Interviewer: The target is a DUF1566 domain-containing protein from Ilyomonas limi, and the starting design is a 63-residue minibinder.

Target sequence: MVQMSRFALNTFIYLTDLHFKTSKPLPIMKAIIKTSLSFFLLLAVTSCTKERINSTATQSLNQTATAADASIQATLRIGDMHAGGIIFYLDSTKKHGLVAATKDQSSGIKWYNNTYIVTGAKGTIIGTGASNTTKIVNKQGSGKYAAKLCADLVLNGFSDWYLPSKQELNQLYKHRSKVPGLAATNYWSSTESDTNNAWDQEFGGGFKFADDKSFTIHVRAVRSF

Starting design: MLNEKELEKRIKLYPKILLFILEEIEKIKDEKEKKSQLELVKERTKRFIKKVENGKEFKFEEA

In silico complex, binder last:
Amino acid sequence: MVQMSRFALNTFIYLTDLHFKTSKPLPIMKAIIKTSLSFFLLLAVTSCTKERINSTATQSLNQTATAADASIQATLRIGDMHAGGIIFYLDSTKKHGLVAATKDQSSGIKWYNNTYIVTGAKGTIIGTGASNTTKIVNKQGSGKYAAKLCADLVLNGFSDWYLPSKQELNQLYKHRSKVPGLAATNYWSSTESDTNNAWDQEFGGGFKFADDKSFTIHVRAVRSF
Amino acid sequence: MLNEKELEKRIKLYPKILLFILEEIEKIKDEKEKKSQLELVKERTKRFIKKVENGKEFKFEEA
Repeated sequence: MVQMSRFALNTFIYLTDLHFKTSKPLPIMKAIIKTSLSFFLLLAVTSCTKERINSTATQSLNQTATAADASIQATLRIGDMHAGGIIFYLDSTKKHGLVAATKDQSSGIKWYNNTYIVTGAKGTIIGTGASNTTKIVNKQGSGKYAAKLCADLVLNGFSDWYLPSKQELNQLYKHRSKVPGLAATNYWSSTESDTNNAWDQEFGGGFKFADDKSFTIHVRAVRSF
Repeated sequence: MLNEKELEKRIKLYPKILLFILEEIEKIKDEKEKKSQLELVKERTKRFIKKVENGKEFKFEEA
């Protein structure tokens, strides 16, 4: 049950706070934390989840039609459909930026191609996701994995989709209310952390994790325009 | 290797993040997705425990 998991978590927080207040030596602190974390993990695994079945149909139709303003250079805005996707980032010129694919490419796919290898996809900033994606595909080869899924995507007349870098993904998170179909769950970035781990972001709260490349996590392809 | 101060910070912070994420998972309507997310969080937490036991960094960031 979710309540049992919360109980274990609260017990863990209480015991760790108590240990810090008593200023116990580090080896004793590690032992207490290990015991508390092991107990928490056991309770979380044994939890039974019972849920009421709720059907939620999200039907969002934008019926507001703005009059065509043919004389104005493109007034691009976050959330507009443009260049094959939905705008979630604009540069200072307001003429270039990033668009997200209109749907997730996967609700769960691994980052790697079943081989733990350094890919060199180290770009974190905006503008580095396409290069990262290429590096991953070059190192990991043919198969079913996050970067390859984006690199192989042909959508809305475009074939230059890629897996967003850590900061490109953070922009998508920041504007997630303007991009339909994003889940409040984890999304892969193309930013590698080390041989075994890659960065993802949890879209409920924006927390970023360097998670195991073997985890199955959501993918939303993006492209530059 | 993390020093004592940094290890202490992560041990306090991770459980709070975990509680938040478990609350978000509870809101998921699709049972297949909810189960998948619970398994992900379980495996992530096992990796956090292993890193802490070895005095190693488990990399995560706040929003």

How does the binder sit?

Designer: Every structure and outcome here is a computed prediction, untested by experiment. The binder uses two helices and a tail. On helix 1, Ile17, Phe20 and Ile21 cover the patch around target Phe207 and Phe209. On helix 2, Arg44 forms salt bridges with target Asp200 and Asp211, and both it and Gln37 hydrogen-bond to target Asn186. In the tail, Lys59 and Glu61 pair their backbones with a target strand at Ala210 and Lys208.

Interviewer: What does V41T do to the interaction with the target?

Designer: It tightens the predicted interaction, and this mutant becomes the working design. The swap replaces a methyl group with a hydroxyl on binder helix 2. Neither valine nor threonine keeps a consistent contact with the target, so the contacts don't explain the gain.

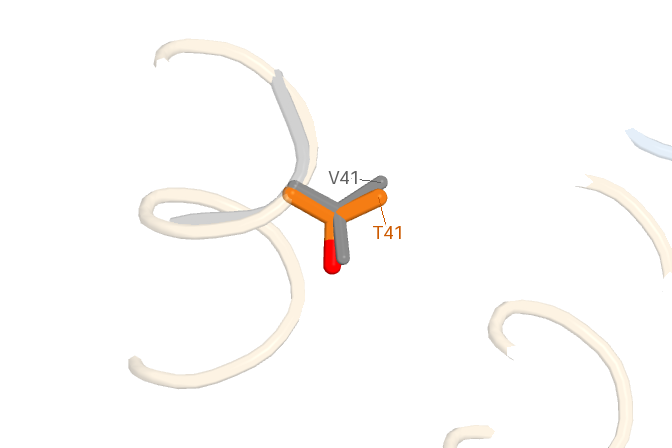
V41T, with the old side chain gray and the new one orange; target residues, blue in the close-ups, are too distant to appear here. Only one of the repeated predictions is pictured each time, with dashes for its possible hydrogen bonds; a bond that most other predictions lack is treated as absent in the text.

Interviewer: Do I28V and E61R change the stability of the association?

Designer: Yes, it is predicted to become far less stable, so neither is kept. Binder Glu61 forms a salt bridge with target Lys166 and rests against Trp199. Arginine retains only the backbone bond to target Lys208, and plausibly suffers from bringing positive charge near lysines. In the binder's connecting loop, Val28 also loses isoleucine's faint contact with target Thr185, so the blame can't be assigned to one swap.

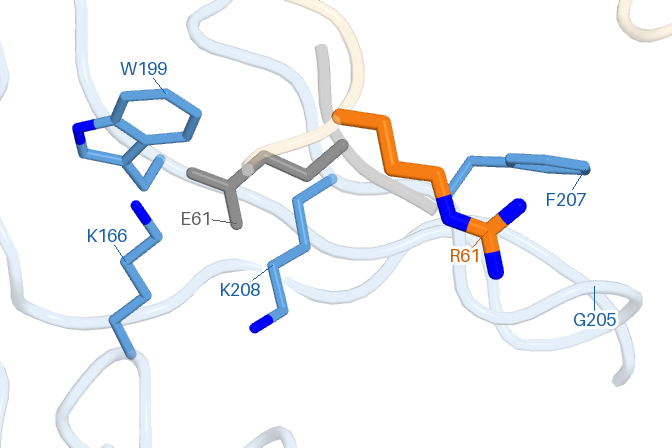
E61R, with target Lys166, Trp199, Phe207 and Lys208.

Interviewer: How do R44P and I49M affect the thermodynamic favourability of binding?

Designer: Predicted favourability drops sharply, and the working design stays. On binder helix 2, Arg44 had engaged target Asn186, Asp200, Asp211 and Phe209, while Ile49 lay against target Ile13. The mutant can't be placed reliably, so its contacts are unknown. Proline removes the charge and tends to break helices, making it the likelier culprit, though methionine may contribute.

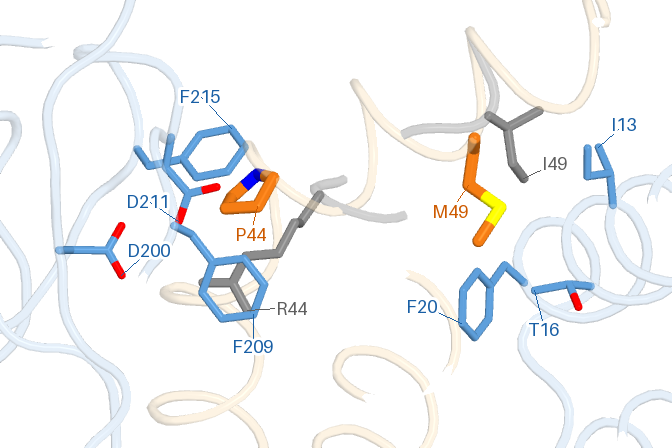
R44P and I49M overlaid on the earlier pose, with target Ile13, Thr16, Asp200, Phe209 and Asp211.

Interviewer: What does R47K do to the interaction?

Designer: Nothing notable; the modelled interaction holds. On binder helix 2, lysine gives up arginine's hydrogen bond to target Asn197 and salt bridge to Asp211. It forms a bridge to target Asp212 and still lies against Phe215. Either long, positive side chain seems to suit this acidic patch. The working design keeps arginine.

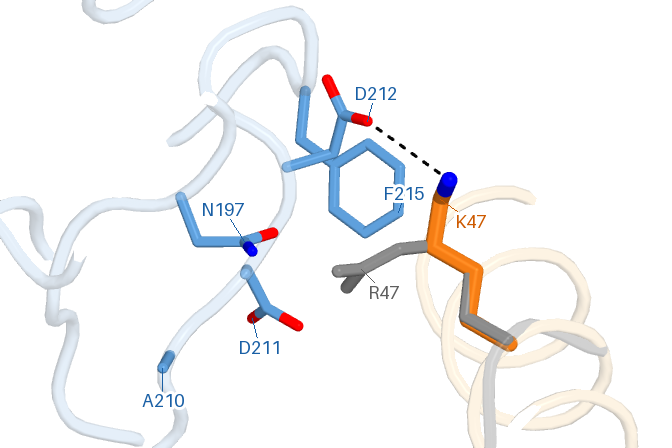
R47K, with target Asn197, Asp211, Asp212 and Phe215.

Interviewer: Do P15S and E53A change the stability of the association?

Designer: Yes, it is predicted to become more stable, and both join V41T in the working design. On helix 1, Pro15 touched target Phe12 and Leu37, whereas serine touches only Leu37. Its neighbours gain contacts, however: binder Glu8 with target Phe40, Ile11 with target Phe12, and Lys12 with target Leu41. On helix 2, position 53 just grazes target Ile13 either way, and Arg47 loses its bridge to target Asp211. Removing proline may let helix 1 settle better, although this pair alone can't establish that.

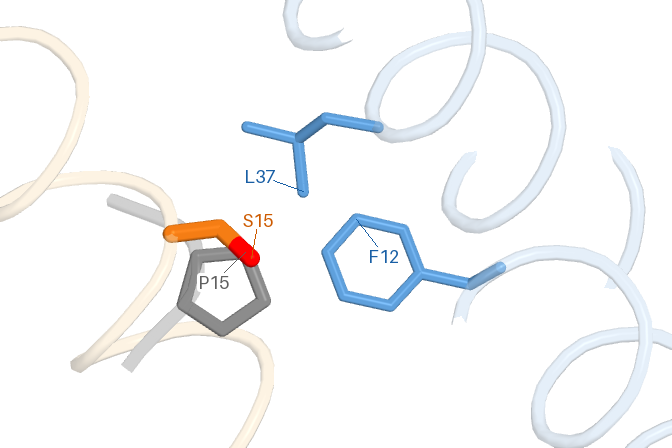
P15S, with target Phe12 and Leu37.

Interviewer: How does A63N affect the favourability of binding?

Designer: Computed favourability is essentially unaffected, so alanine stays. At the tip of the binder's tail, asparagine still meets target Gly206 and also reaches Tyr173, while binder Glu62 picks up target Phe207. Meanwhile binder Lys12 leaves target Phe40, and binder Lys42 loses its hydrogen bond to target Ser23. The gains and losses may cancel.

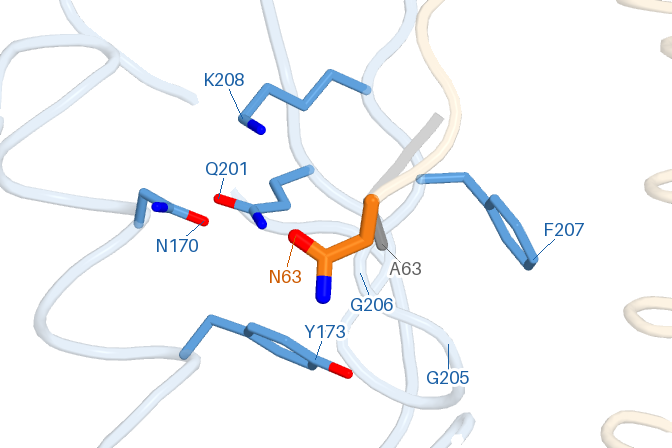
A63N, with target Tyr173, Gly206 and Phe207 among the surrounding residues.

Interviewer: What happens to the interaction with Q37N and K59I?

Designer: It loosens greatly in the prediction, and both are dropped. On binder helix 2, Asn37 still touches target Thr185 but lacks glutamine's hydrogen bond to Asn186. In the tail, Ile59 preserves the contact with target Trp199 and the backbone bond to Ala210, and adds packing against that alanine. Binder Leu7 also gains target Leu9. The shorter amide may fail to reach its partner, but losing the lysine's charge could matter too.

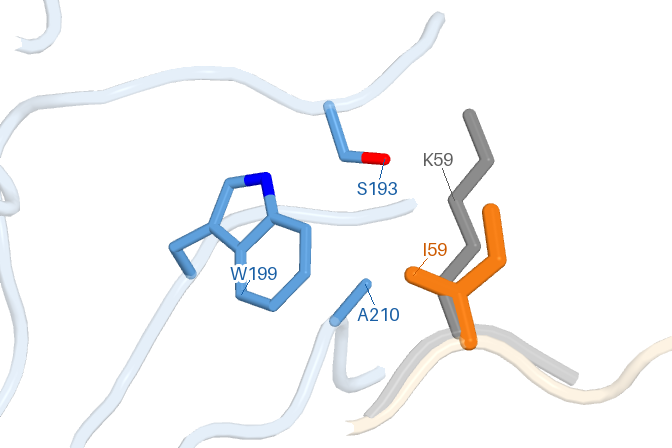
K59I, with target Ser193, Trp199 and Ala210.

Interviewer: Do S15A and E24N alter the stability of the association?

Designer: No, predicted stability is about the same, and neither is adopted. Binder position 15 trades target Leu37 for Phe12, while position 24, also on helix 1, only skims the area around target Glu202 and Gly204 before and after. Binder Leu18, Ile49 and Val52 lose contacts with target Phe20, Asp17 and Ile13 respectively. Serine's hydroxyl appears dispensable, which fits the idea that the earlier benefit came from removing proline.

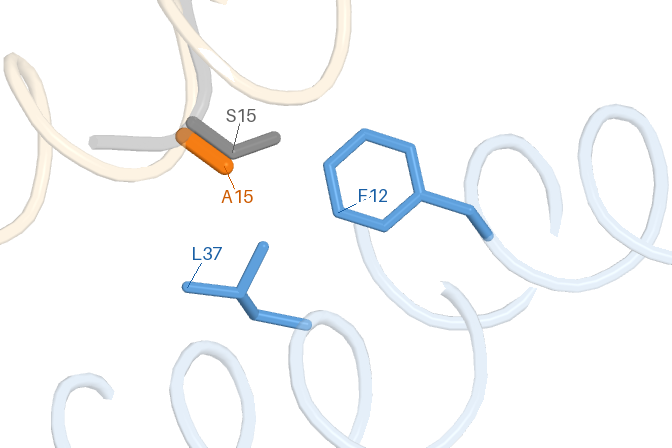
S15A, with target Phe12 and Leu37.

Interviewer: How is the favourability of binding affected by A53E with A63N?

Designer: It is predicted to stay about level, so the working design is unchanged. The restored binder Glu53 rests more fully on target Ile13, and position 63 meets target Gly206 with either side chain. Since A63N alone is also neutral, position 53 seems to matter little, pointing to P15S as the useful half of its pair.

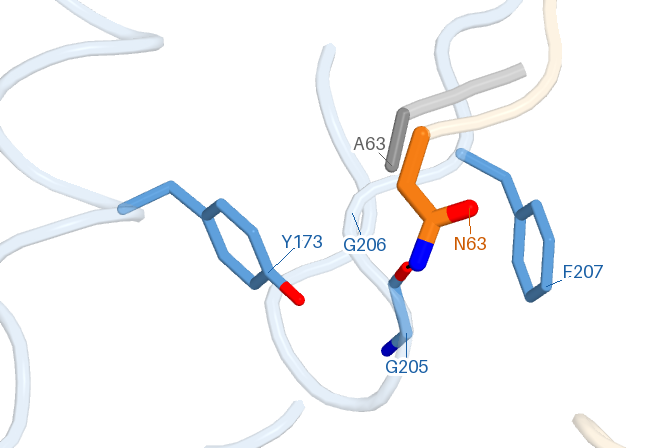
A63N, with target Tyr173, Gly205, Gly206 and Phe207.

Interviewer: What do K12D and L22P do to the interaction?

Designer: They loosen the modelled interaction and aren't kept. Both lie on binder helix 1, where Lys12 rested on target Phe40 and Leu41, and Leu22 on target Leu26 and Lys30. Now the binder shifts, with aspartate merely brushing target Leu37, and proline target His19 and Pro25. Binder Thr41 gains target Phe20, but binder Leu18, Glu26 and Lys42 lose contacts. Both a shortened side chain and a proline-distorted helix could be responsible.

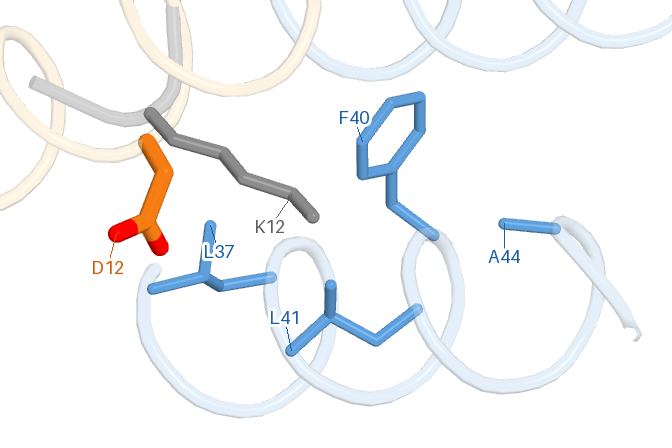
K12D, with target Leu37, Phe40, Leu41 and Ala44.

Interviewer: Is the stability of the association any different with E26G and R44Q?

Designer: Yes, the association is expected to be much less stable, so the working design stands. Glycine on helix 1 loses Glu26's packing against target Leu26 and its salt bridge to Lys30. Binder Gln44 still touches target Phe209 and hydrogen-bonds to Asp211, but arginine's salt bridges are gone, and neither it nor binder Gln37 bonds to target Asn186. New packing by binder Tyr14, Ile17 and Leu40 apparently can't compensate. Lost charge pairing is a plausible cause at either site, and glycine may also weaken the helix.

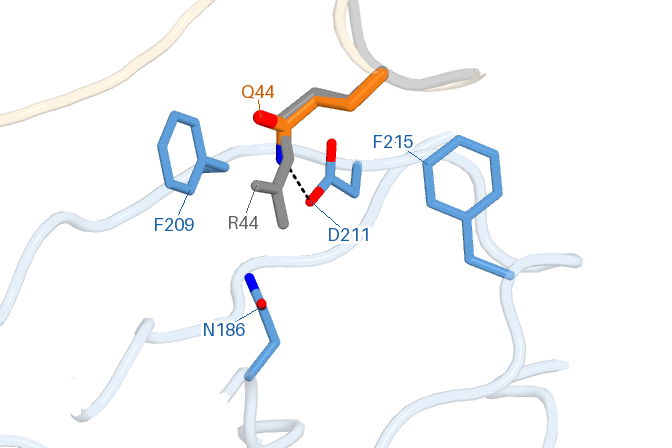
R44Q, with the old binder overlaid on the new pose beside target Asn186, Phe209, Asp211 and Phe215.

Interviewer: How does K50E affect the favourability of binding?

Designer: It has no notable predicted effect, and lysine stays. Neither side chain at this helix 2 position engages the target steadily, which probably explains why reversing the charge is tolerated. Binder Lys42 and Ile49 lose their contacts with target Ser23 and Asp17 at no evident cost.

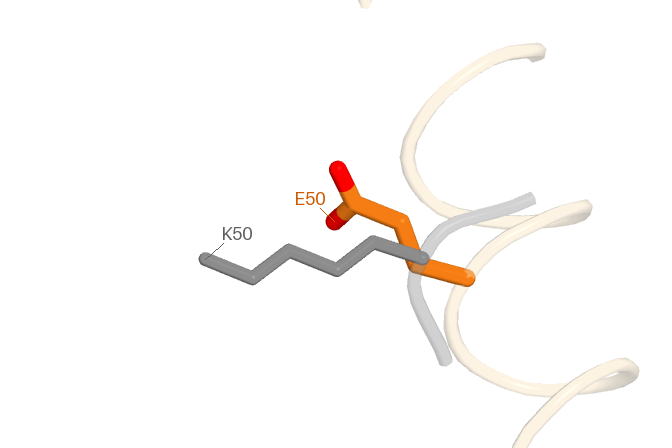
K50E, with no target residue near enough to be drawn.

Interviewer: What do I17F and E61W do to the interaction?

Designer: They are predicted to loosen it severely, and both are discarded. Ile17 on binder helix 1 had sat against target Phe207, while binder Glu61 engaged target Lys166, Trp199 and Lys208. No trustworthy arrangement emerges for the mutant, so crowding by the larger rings is only a guess. This mutant and the one containing E61R both remove the tail's negative charge at that position, but each carries another swap.

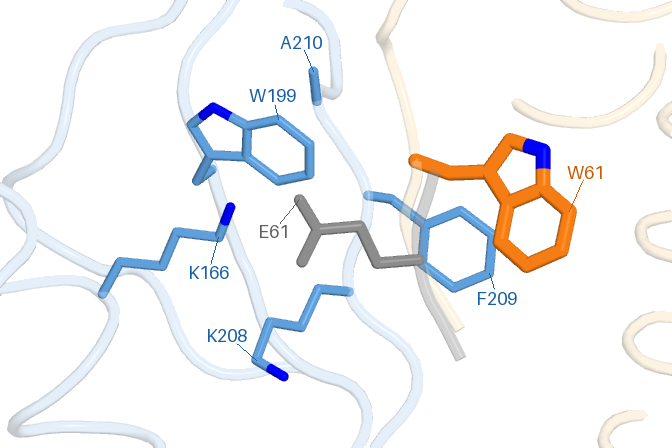
E61W overlaid on the earlier pose, with target Lys166, Trp199 and Lys208.

Interviewer: Does L19K change the stability of the association?

Designer: No, computed stability is about the same, and leucine remains. On binder helix 1, Leu19 lies against target Lys30, Ile33 and Lys34, whereas lysine finds no lasting partner. The binder shifts, its Glu8 and Lys12 lose their hold around target Phe40, and its Ile49 gains target Phe12. The contacts don't explain why those losses cost so little.

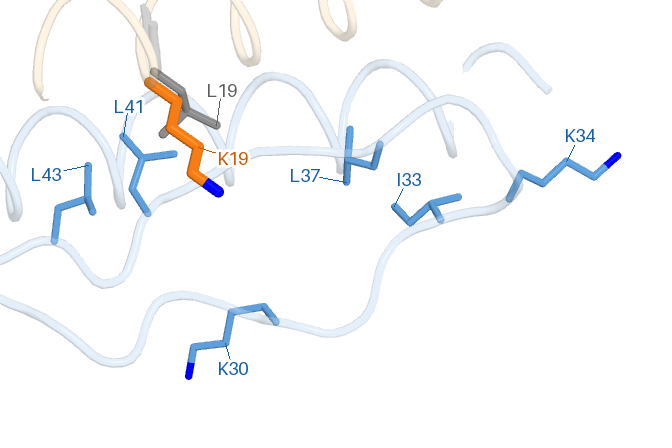
L19K, with target Lys30, Ile33, Lys34 and Leu37.

Interviewer: How do E4Q and L22N affect the favourability of binding?

Designer: It falls steeply in the prediction, so neither is kept. On helix 1, Gln4 loses glutamate's contact with target Arg6, and Asn22 loses leucine's packing against target Leu26 and Lys30. The binder moves, gaining contacts at target Thr185 and Asn186 while its Glu8, Lys12 and Ser15 lose target Phe40, Leu41 and Leu37 respectively. Both mutants that replace binder Leu22 shift and fare worse, suggesting that a helix-friendly hydrophobic residue belongs there, though neither isolates it.

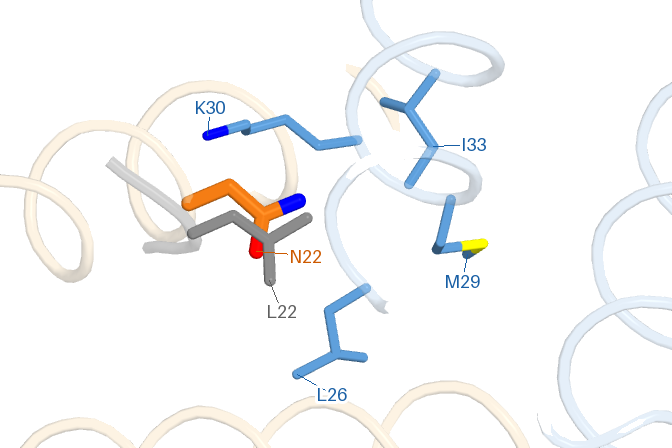
L22N, with target Leu26, Met29, Lys30 and Ile33.

Interviewer: Which design is best overall?

Designer: The one carrying V41T, P15S and E53A. It is predicted to bind far better than the start, with a confidently modelled interface.

Final design: MLNEKELEKRIKLYSKILLFILEEIEKIKDEKEKKSQLELTKERTKRFIKKVANGKEFKFEEA

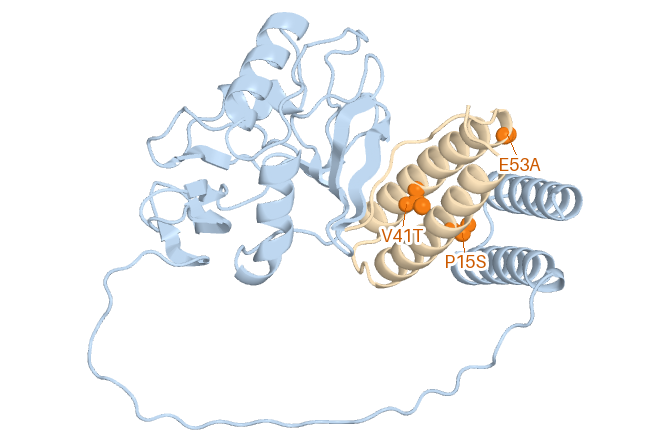
The whole final complex, with the target pale blue, the binder pale orange, and the side chains changed by V41T, P15S and E53A as orange spheres.

Interviewer: What does this target want from a binder?

Designer: The predictions favor matched polar groups along the target's strands: arginine at binder position 44 for target Asp200 and Asp211, glutamine at 37 for target Asn186, and glutamate at 61 for target Lys166. Binder position 47 accepts arginine or lysine. Around these, the best design pairs its tail backbone with a target strand, and its Ile17, Phe20 and Ile21 cover the patch at target Phe207 and Phe209.

Against the target's helices, the predictions favor leucine at binder position 22 and a small residue such as serine or alanine at 15. Threonine is preferred to valine at 41, for reasons unclear, while 19, 50, 53 and 63 tolerate the alternatives tried.

They argue against prolines within the binder's helices, shortening side chains that reach a partner, and removing paired charges. Every setback involves two swaps, though, so those warnings are firmer as a pattern than for any single position.